Biochemist: The target is ribose 5-phosphate isomerase A from Bacillaceae.

Target sequence: MAKELGNPLISFSEIESIVIAIDGADEVNLELELIKGDDGALLREKIIARAAKKFIVIADSSKRVEKLGAFRLPVEVIPFGYEMTVKHIRAIGLVPEIRLNRENPFITENGNYIFGCEISEHVQPERLERMLNVIPGVVENGLFIGMTDLVITLNLEKMLSC

Starting minibinder: SSEDEERLDAVWRRLVRIVLEAAEEAGADTVEVMPRRPDGSRPPEPVTLDPPAFVRYMDRRYPEIRASL

The two are predicted to dock like this:
Amino acid sequence: MAKELGNPLISFSEIESIVIAIDGADEVNLELELIKGDDGALLREKIIARAAKKFIVIADSSKRVEKLGAFRLPVEVIPFGYEMTVKHIRAIGLVPEIRLNRENPFITENGNYIFGCEISEHVQPERLERMLNVIPGVVENGLFIGMTDLVITLNLEKMLSC
Amino acid sequence: SSEDEERLDAVWRRLVRIVLEAAEEAGADTVEVMPRRPDGSRPPEPVTLDPPAFVRYMDRRYPEIRASL
């Protein structure tokens, strides 16, 4: 039994005991909405964040944005039928681009592809998150909406002394 | 639920330590906190805190977080 070296095995019964989850983010806005998934772990991160009674984010100040979307939104997609899944993603107004590992598609720990998606300024993050997750073939996406209880940012910019 | 309370207390203290250590390593003189509003609206302005003020802020927040569980 490999109680993983860095990847804990979690069952649903163990998940119900999660009191506080602490994580980072690729972007954070003033509504405490996040983009996550640069490391390719968004599905597992969202499962844990959703199961936790409190979800707290620590990020440096460079991750704060007024509007989400400077970082391409990761979308996890099963390989079977991905060409059709991508057409549906495009139809809702996104510009998907498959993530590569060197010359081959990046493969998540769950065996899936990641599509980095440019998003429109006019799309509301909450609506987009729901619209993505009803597409057959989409496993999950990098929008973490309505689940962050506290954001703590580290101010990395030093002000010039006056 | 006594076990949950002990775990919450330990995790809260660890959270404070993690933030202070990360700020020191990064050379950050302050942190900013943004709590979620109960109604889901945009929080008021982010609050900028030096390390001692951050510790006091987290001490005040802990009872509120505990009570909300």
């Amino acid at each position: 039994m490999a109680k993983e070296l860095g990847n804990p095995l979690i069952s649903f019964s163990e998940i119900e005991s999660i009191v506080i989850a602490i994580d980072g983010a690729d972007e954070v806005n003033l509504e405490l909405e996040l983009i996550k998934g640069d490391d390719g772990a968004l599905l597992r991160e969202k499962i844990i964040a959703r199961a936790a009674k409190k979800f707290i984010v620590i990020a440096d100040s460079s991750k704060r944005v007024e509007k989400l979307g400077a970082f391409r939104l990761p979308v996890e997609v099963i390989p079977f039928g991905y060409e059709m899944t991508v057409k549906h993603i495009r139809a809702i107004g996104l510009v998907p681009e498959i993530r590569l590992n060197r010359e081959n598609p990046f493969i998540t720990e769950n065996g899936n592809y990641i599509f980095g998606c440019e998003i429109s300024e006019h799309v509301q993050p909450e609506r987009l998150e729901r619209m993505l997750n009803v597409i057959p073939g989409v496993v999950e996406n990098g929008l973490f909406i309505g689940m962050t209880d506290l954001v703590i940012t580290l101010n990395l910019e030093k002000m010039l002394s006056c | 639920s006594s076990e949950d309370e002990e775990r919450l207390d330990a995790v809260w203290r660890r959270l404070v330590r993690i933030v202070l250590e990360a700020a020191e390593e990064a050379g950050a003189d302050t942190v900013e906190v943004m709590p979620r509003r109960p109604d889901g609206s945009r929080p008021p302005e982010p609050v900028t805190l030096d390390p001692p003020a951050f510790v006091r802020y987290m001490d005040r927040r802990y009872p509120e977080i505990r009570a909300s569980l």

Structural biologist: Every structure and outcome here is a prediction, with no measured affinity behind it.

Biochemist: The first round mutates the binder with A28E, E32Q and R42V. Ala28 rests on the target's Leu154 and Asn155, Glu32 pairs with its Arg64 and the Thr153 backbone, and Arg42 has no steady partner. What is the expected affinity change?

Structural biologist: None to speak of. Gln32 trades a salt bridge for hydrogen bonds, Glu28 pairs with target Lys158, and Val42 meets target Leu32, but binder Thr30 loses its bonds to Asn155. Gains and losses may cancel, and the starting design remains the baseline.

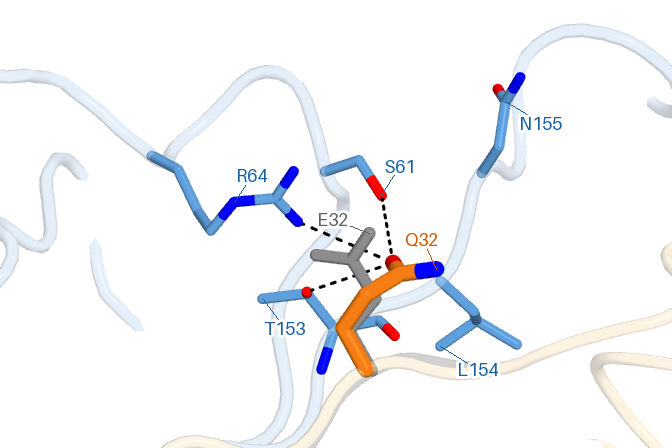
E32Q near target Arg64 and Thr153, with the old side chain gray, the new one orange and target residues blue. Only one of the repeated predictions is pictured each time, with dashes for its possible hydrogen bonds; the text counts only contacts that most of the models share.

Biochemist: Next come A26G, R42K and L69K. Ala26 grazes target Leu156, Arg42 is free, and Leu69 lies against target Val19, Lys53 and Lys54. Hypothetically, is binding worse or better?

Structural biologist: Worse, as modelled. Neither new lysine finds a partner. Target lysines may repel Lys69, and Gly26 may loosen its helix, though neither is tested alone.

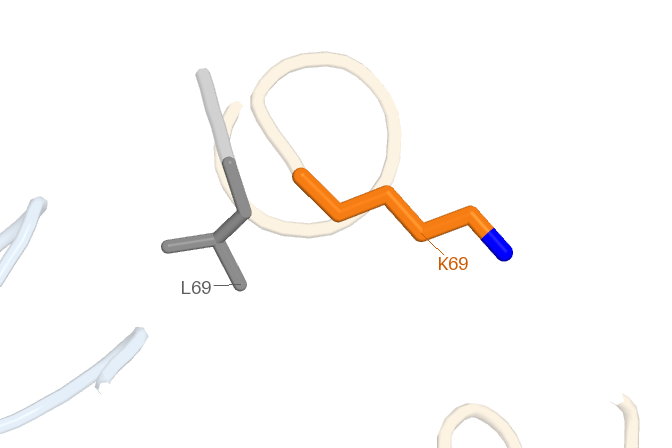
L69K, with the old binder overlaid on the new pose and no target residue close enough to draw.

Biochemist: Take G27R, M34R and M58F. Gly27 brushes target Lys158, Met34 covers target Leu32 and Val151, and Met58 touches target Leu150. Do they sacrifice binding strength?

Structural biologist: Yes, predicted strength drops. Arg27 finds nothing, while Phe58 adds target Ile152. Arg34 keeps its backbone bond to Val151 but stops packing against it, so charge may suit that greasy patch poorly.

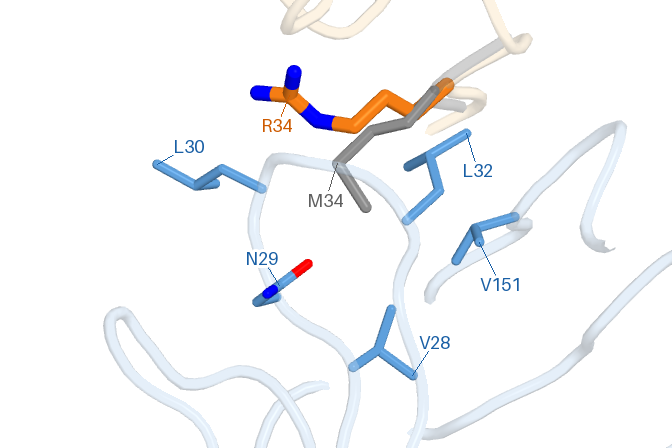
M34R beside target Leu32 and Val151.

Biochemist: What's the verdict on E32P, replacing the strand residue that bonds to target Arg64 and Thr153?

Structural biologist: Very unfavourable, with far weaker predicted binding. Both interactions vanish and the binder shifts. Proline lacks both the charge and the backbone NH, which probably breaks the pairing of binder and target strands.

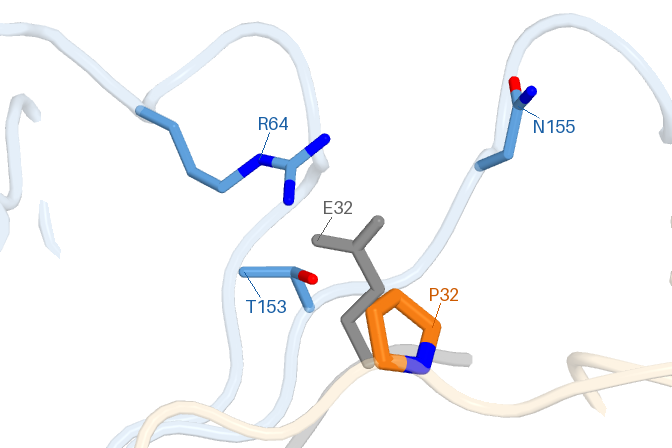
E32P near target Arg64, Thr153 and Asn155.

Biochemist: And the expected affinity change for E32D, at that same site?

Structural biologist: An increase, making this the baseline. Asp32 keeps the salt bridge to target Arg64 and the backbone bond to Thr153, and adds a hydrogen bond to Asn155. The shorter acid seems better placed to serve both side chains.

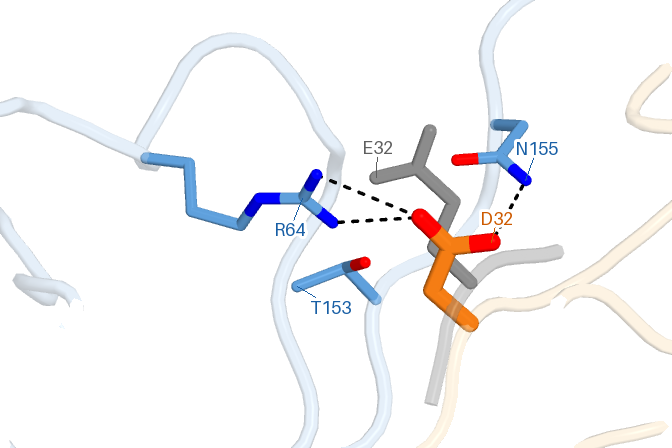
E32D near target Arg64, Thr153 and Asn155.

Biochemist: Now R7E, P44D and R61F. Arg7 touches target Phe12 and bonds to its backbone, Pro44 has no steady contact, and Arg61 skims target Asp149 and Leu150. Would binding be worse or better?

Structural biologist: Neither, by prediction, so the baseline stays. Glu7 moves to target Val19, Phe61 settles on Leu150, and Asp44 stays free. The Phe12 contact looks dispensable.

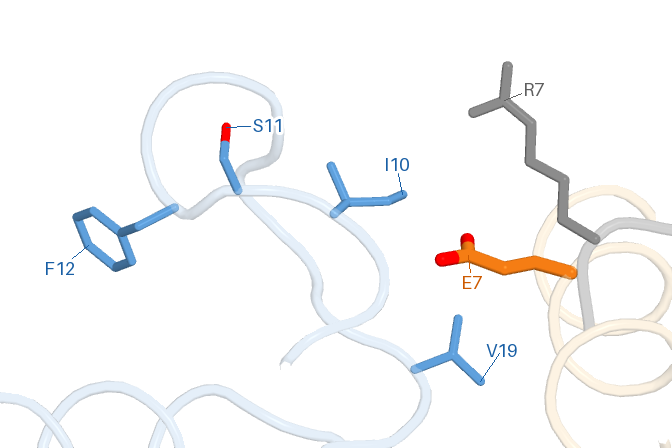
R7E near target Phe12 and Val19.

Biochemist: Consider L15K, M34W and L69M. On the target, Leu15 meets Ile22, Ile56 and Ile58; Met34 meets Leu32, Arg64 and Val151; and Leu69 meets Val19, Lys53 and Lys54. Is strength sacrificed?

Structural biologist: Yes, heavily, in the prediction. Trp34 keeps those contacts and adds a bond to target Thr153, but Met69 disengages and Lys15 loses Ile56 and Ile58. A charge among isoleucines is my main suspect, though the mutations come together.

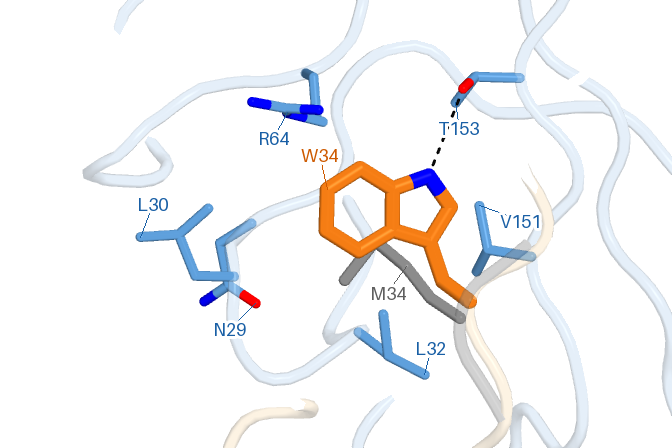
M34W near target Leu32, Arg64, Val151 and Thr153.

Biochemist: What's the verdict on R42L alone, at that unattached loop arginine?

Structural biologist: Neutral: predicted binding is unchanged, as is the baseline. Leu42 reaches target Glu31 and Leu32, but binder Arg36 loses its salt bridge to target Asp149, perhaps offsetting the gain.

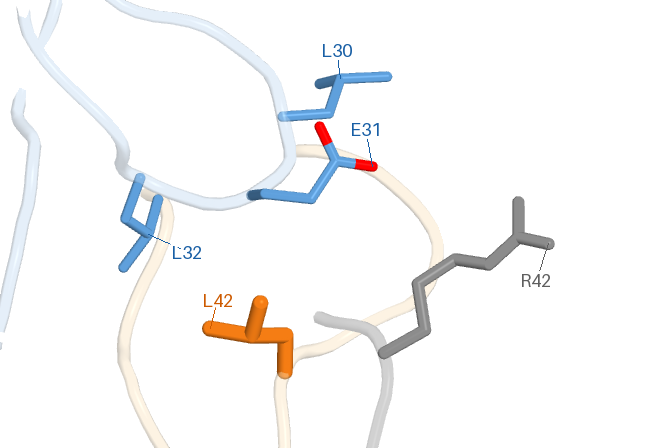
R42L by target Leu30, Glu31 and Leu32, with the old binder overlaid on the new pose.

Biochemist: What affinity change is expected from R7W, replacing the helix arginine on target Phe12?

Structural biologist: Hardly any. Trp7 leans on target Val19 instead, apparently swapping one peripheral contact for another.

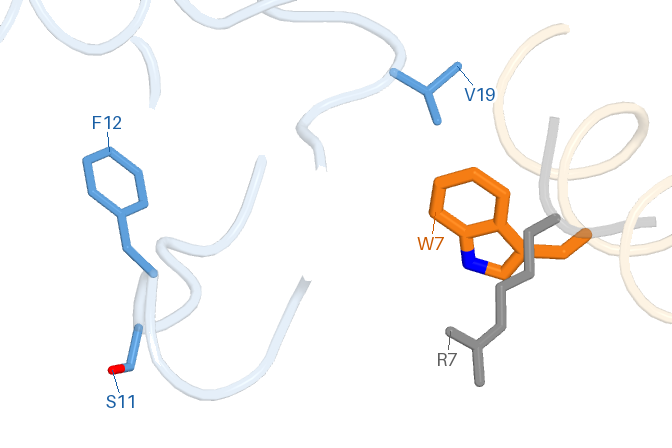
R7W near target Ser11, Phe12 and Val19.

Biochemist: Strand residue Val33 only grazes target Leu150, Val151 and Ile152. Hypothetically, is V33D worse or better?

Structural biologist: Far worse, as computed. Asp33 grazes the same residues, so its contacts explain little, though binder Leu8 and Trp12 lose target Ile20. Aspartate favours strands poorly, and a charge here may disturb the binder's own packing.

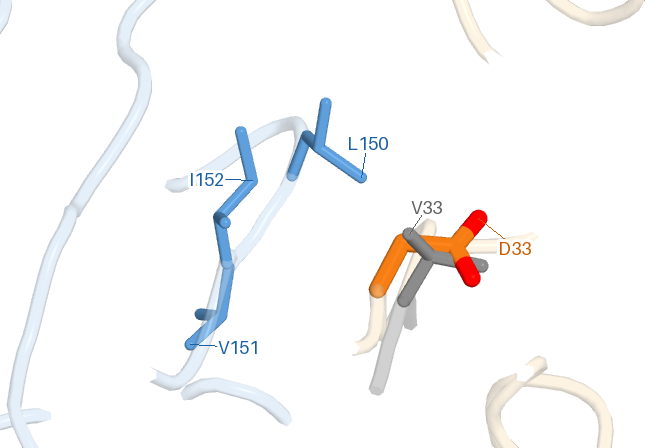
V33D beside target Leu150, Val151 and Ile152.

Biochemist: Does R7E by itself, again at the target Phe12 contact, sacrifice strength?

Structural biologist: No, predicted strength is preserved. Glu7 has no steady partner this time, further suggesting that the position contributes little.

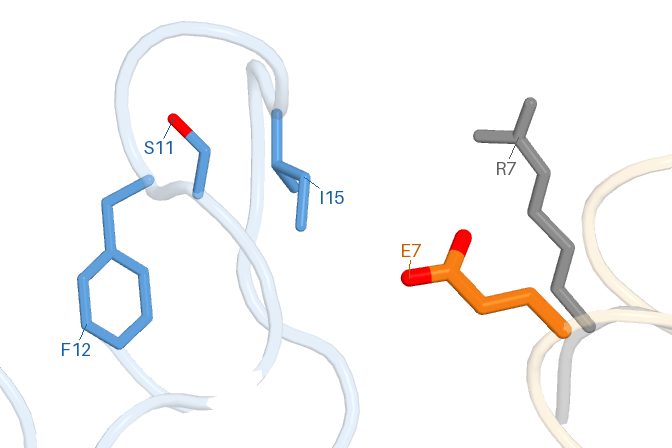
R7E near target Ser11, Phe12 and Ile15.

Biochemist: Then D4I, V11T and R61Q. Asp4 is free, Val11 contacts target Leu9, Ser11 and Ile20, and Arg61 skims target Asp149 and Leu150. The verdict?

Structural biologist: Neutral in the model, so none is kept. Ile4 and Gln61 have no steady partners. Thr11 retains Ile20, perhaps because it shares valine's branched shape.

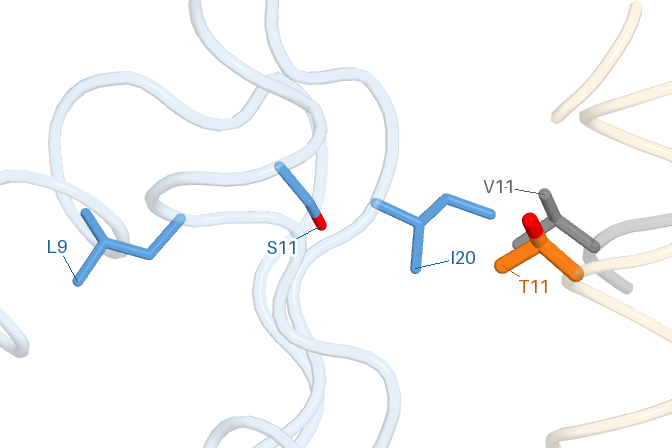
V11T near target Leu9, Ser11 and Ile20.

Biochemist: How about T30V, P46F and F54Y? Thr30 hydrogen-bonds to target Asn155, Pro46 brushes target Arg64, and Phe54 sits on target Ile152. What change is expected?

Structural biologist: A large decrease. No reliable binding arrangement emerges, so contacts can't assign blame. Losing a hydroxyl at position 30 or burying one at 54 could each be costly.

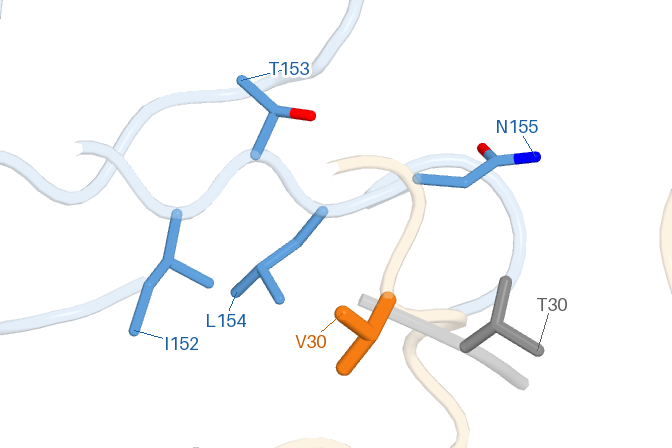
T30V near target Leu154 and Asn155.

Biochemist: Would T30S, at that Asn155-bonded position, be worse or better?

Structural biologist: Neither, the prediction says, and threonine stays. Ser30 keeps both backbone and side-chain bonds to target Asn155, suggesting threonine's methyl is optional.

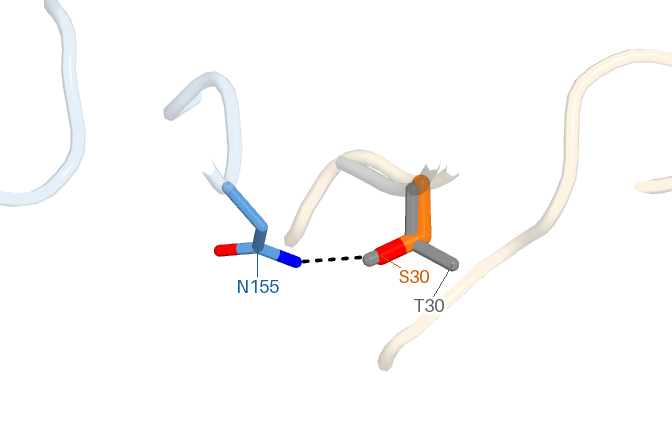
T30S beside target Asn155.

Biochemist: Next are A26K, V31W and M58A. Ala26 grazes target Leu156, Val31 packs against target Ile152 and Leu154, and Met58 against target Leu150. Do they cost strength?

Structural biologist: Yes, modelled binding weakens, although Lys26 gains a salt bridge to target Asp60. Trp31 keeps both neighbours but may crowd them, while Ala58 loses Leu150, probably leaving a gap.

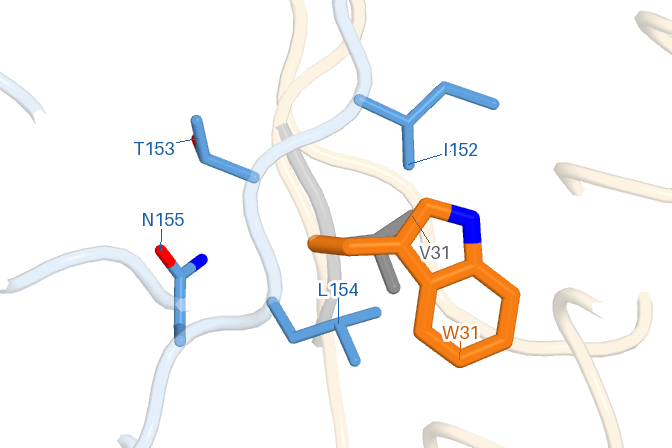
V31W against target Ile152 and Leu154.

Biochemist: What's the verdict on I18Y, V31T and P43K? Ile18 touches target Leu5, Val31 target Ile152 and Leu154, and Pro43 target Leu32.

Structural biologist: Strongly unfavourable for predicted binding, and the binder can't be placed with confidence. All three put polar groups at nonpolar contacts, a plausible cause, but I can't single one out.

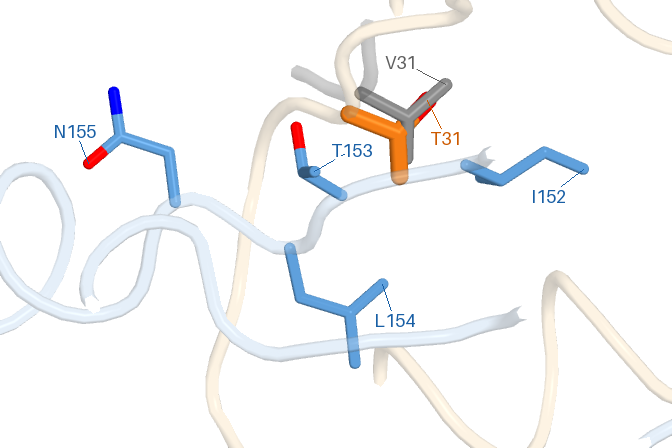
V31T near target Ile152 and Leu154.

Biochemist: Take L15M, A28K and F54L. Leu15 sits among target Ile22, Ile56 and Ile58, Ala28 on target Leu154 and Asn155, and Phe54 on target Ile152. The expected change?

Structural biologist: A steep decrease. Lys28 pairs with target Asp60, but Met15 loses Ile58 and Leu54 leaves Ile152. An added salt bridge apparently can't make up for poorer hydrophobic fit.

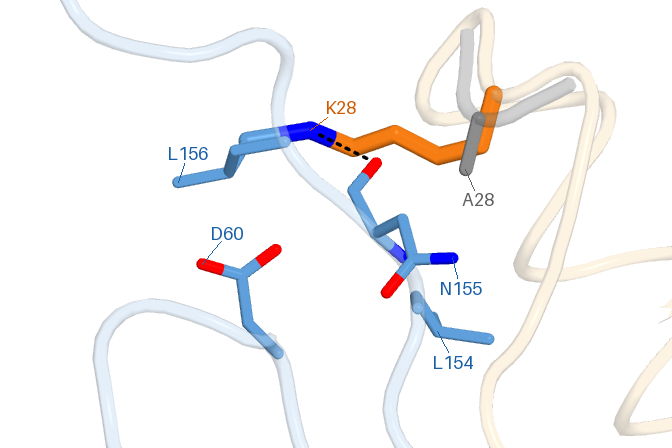
A28K near target Asp60, Leu154, Asn155 and Leu156.

Biochemist: Now R42L, Y57F and S68E. Arg42 is free, Tyr57 just reaches target Leu150, and Ser68 hydrogen-bonds to target Lys54. Hypothetically, worse or better?

Structural biologist: Better, by prediction, and all three join the baseline. Leu42 lies on target Glu31 and Leu32, Phe57 packs against Leu150, and Glu68 forms a salt bridge with Lys54. Since R42L alone is neutral, the gain probably involves the closer packing, the new charge pair, or both.

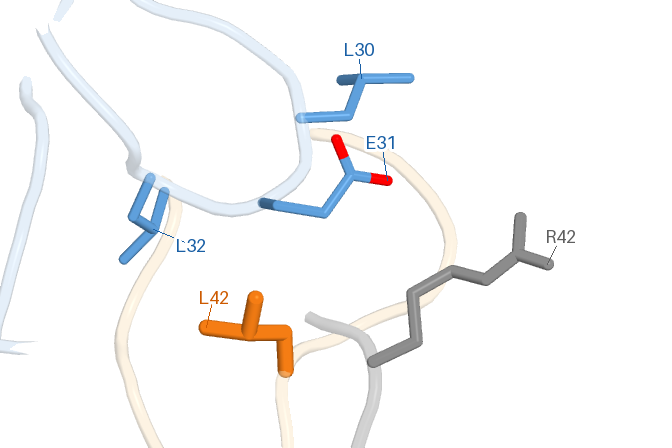
R42L near target Leu30, Glu31 and Leu32, with the old binder superposed on the new pose.

Biochemist: Do R7E, A28V and V47E sacrifice strength? Arg7 now has no steady contact, nor does Val47, while Ala28 rests on target Leu154 and Asn155.

Structural biologist: No, computed strength holds, and the baseline stands. Both glutamates stay free, and Val28 exchanges target Leu154 for Leu156, seemingly an even trade.

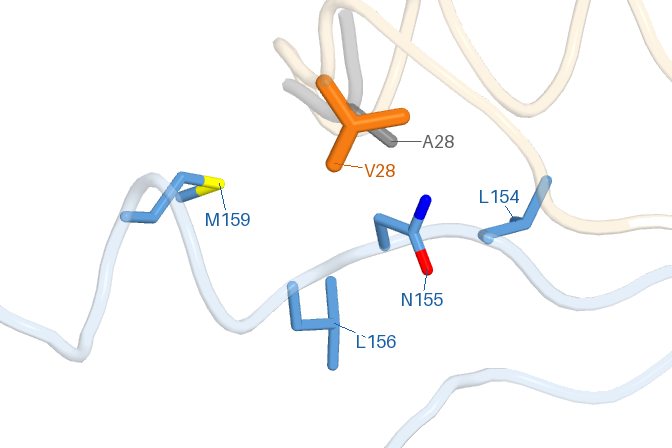
A28V near target Leu154, Asn155 and Leu156.

Biochemist: Which design is best overall?

Structural biologist: The one carrying E32D, R42L, Y57F and S68E, which has a confidently modelled interface and is predicted to bind better than the start.

Final sequence: SSEDEERLDAVWRRLVRIVLEAAEEAGADTVDVMPRRPDGSLPPEPVTLDPPAFVRFMDRRYPEIRAEL

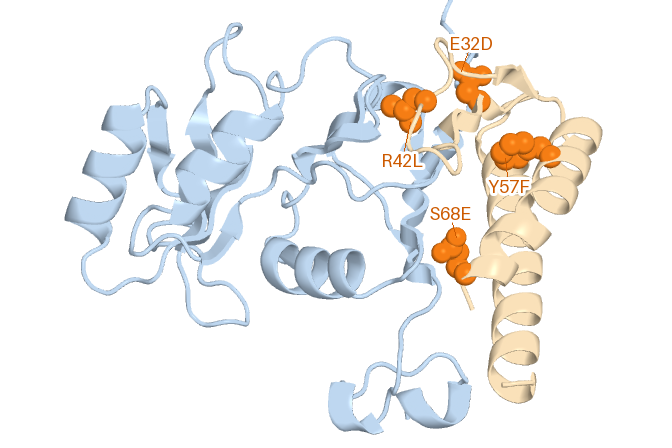
The final complex, with the target pale blue, the binder pale orange and mutated side chains as orange spheres.

Biochemist: So what does this target want from a binder?

Structural biologist: The predictions favour backbone pairing along the target's Asp149 to Asn155 stretch, through binder positions 30, 32, 34 and 36. They favour aspartate at 32, facing target Arg64 and Asn155, and threonine or serine at 30.

Around that, they favour fitted hydrophobic side chains. Binder Leu8, Trp12, Leu15 and Val19 cover the target's Ile20, Ile22, Ile56 and Ile58, while binder Val31, Phe54, Phe57 and Met58 cover its Leu150, Ile152 and Leu154. Binder Met34 lies on target Leu32, and Glu68 complements target Lys54. Binder position 7 tolerates very different residues.

The clearest things to avoid are proline at 32 and aspartate at 33. On evidence from combined mutations only, the predictions also discourage positive charge at 15, 34 or 69, bulk or polarity at 31, and smaller side chains at 54 or 58.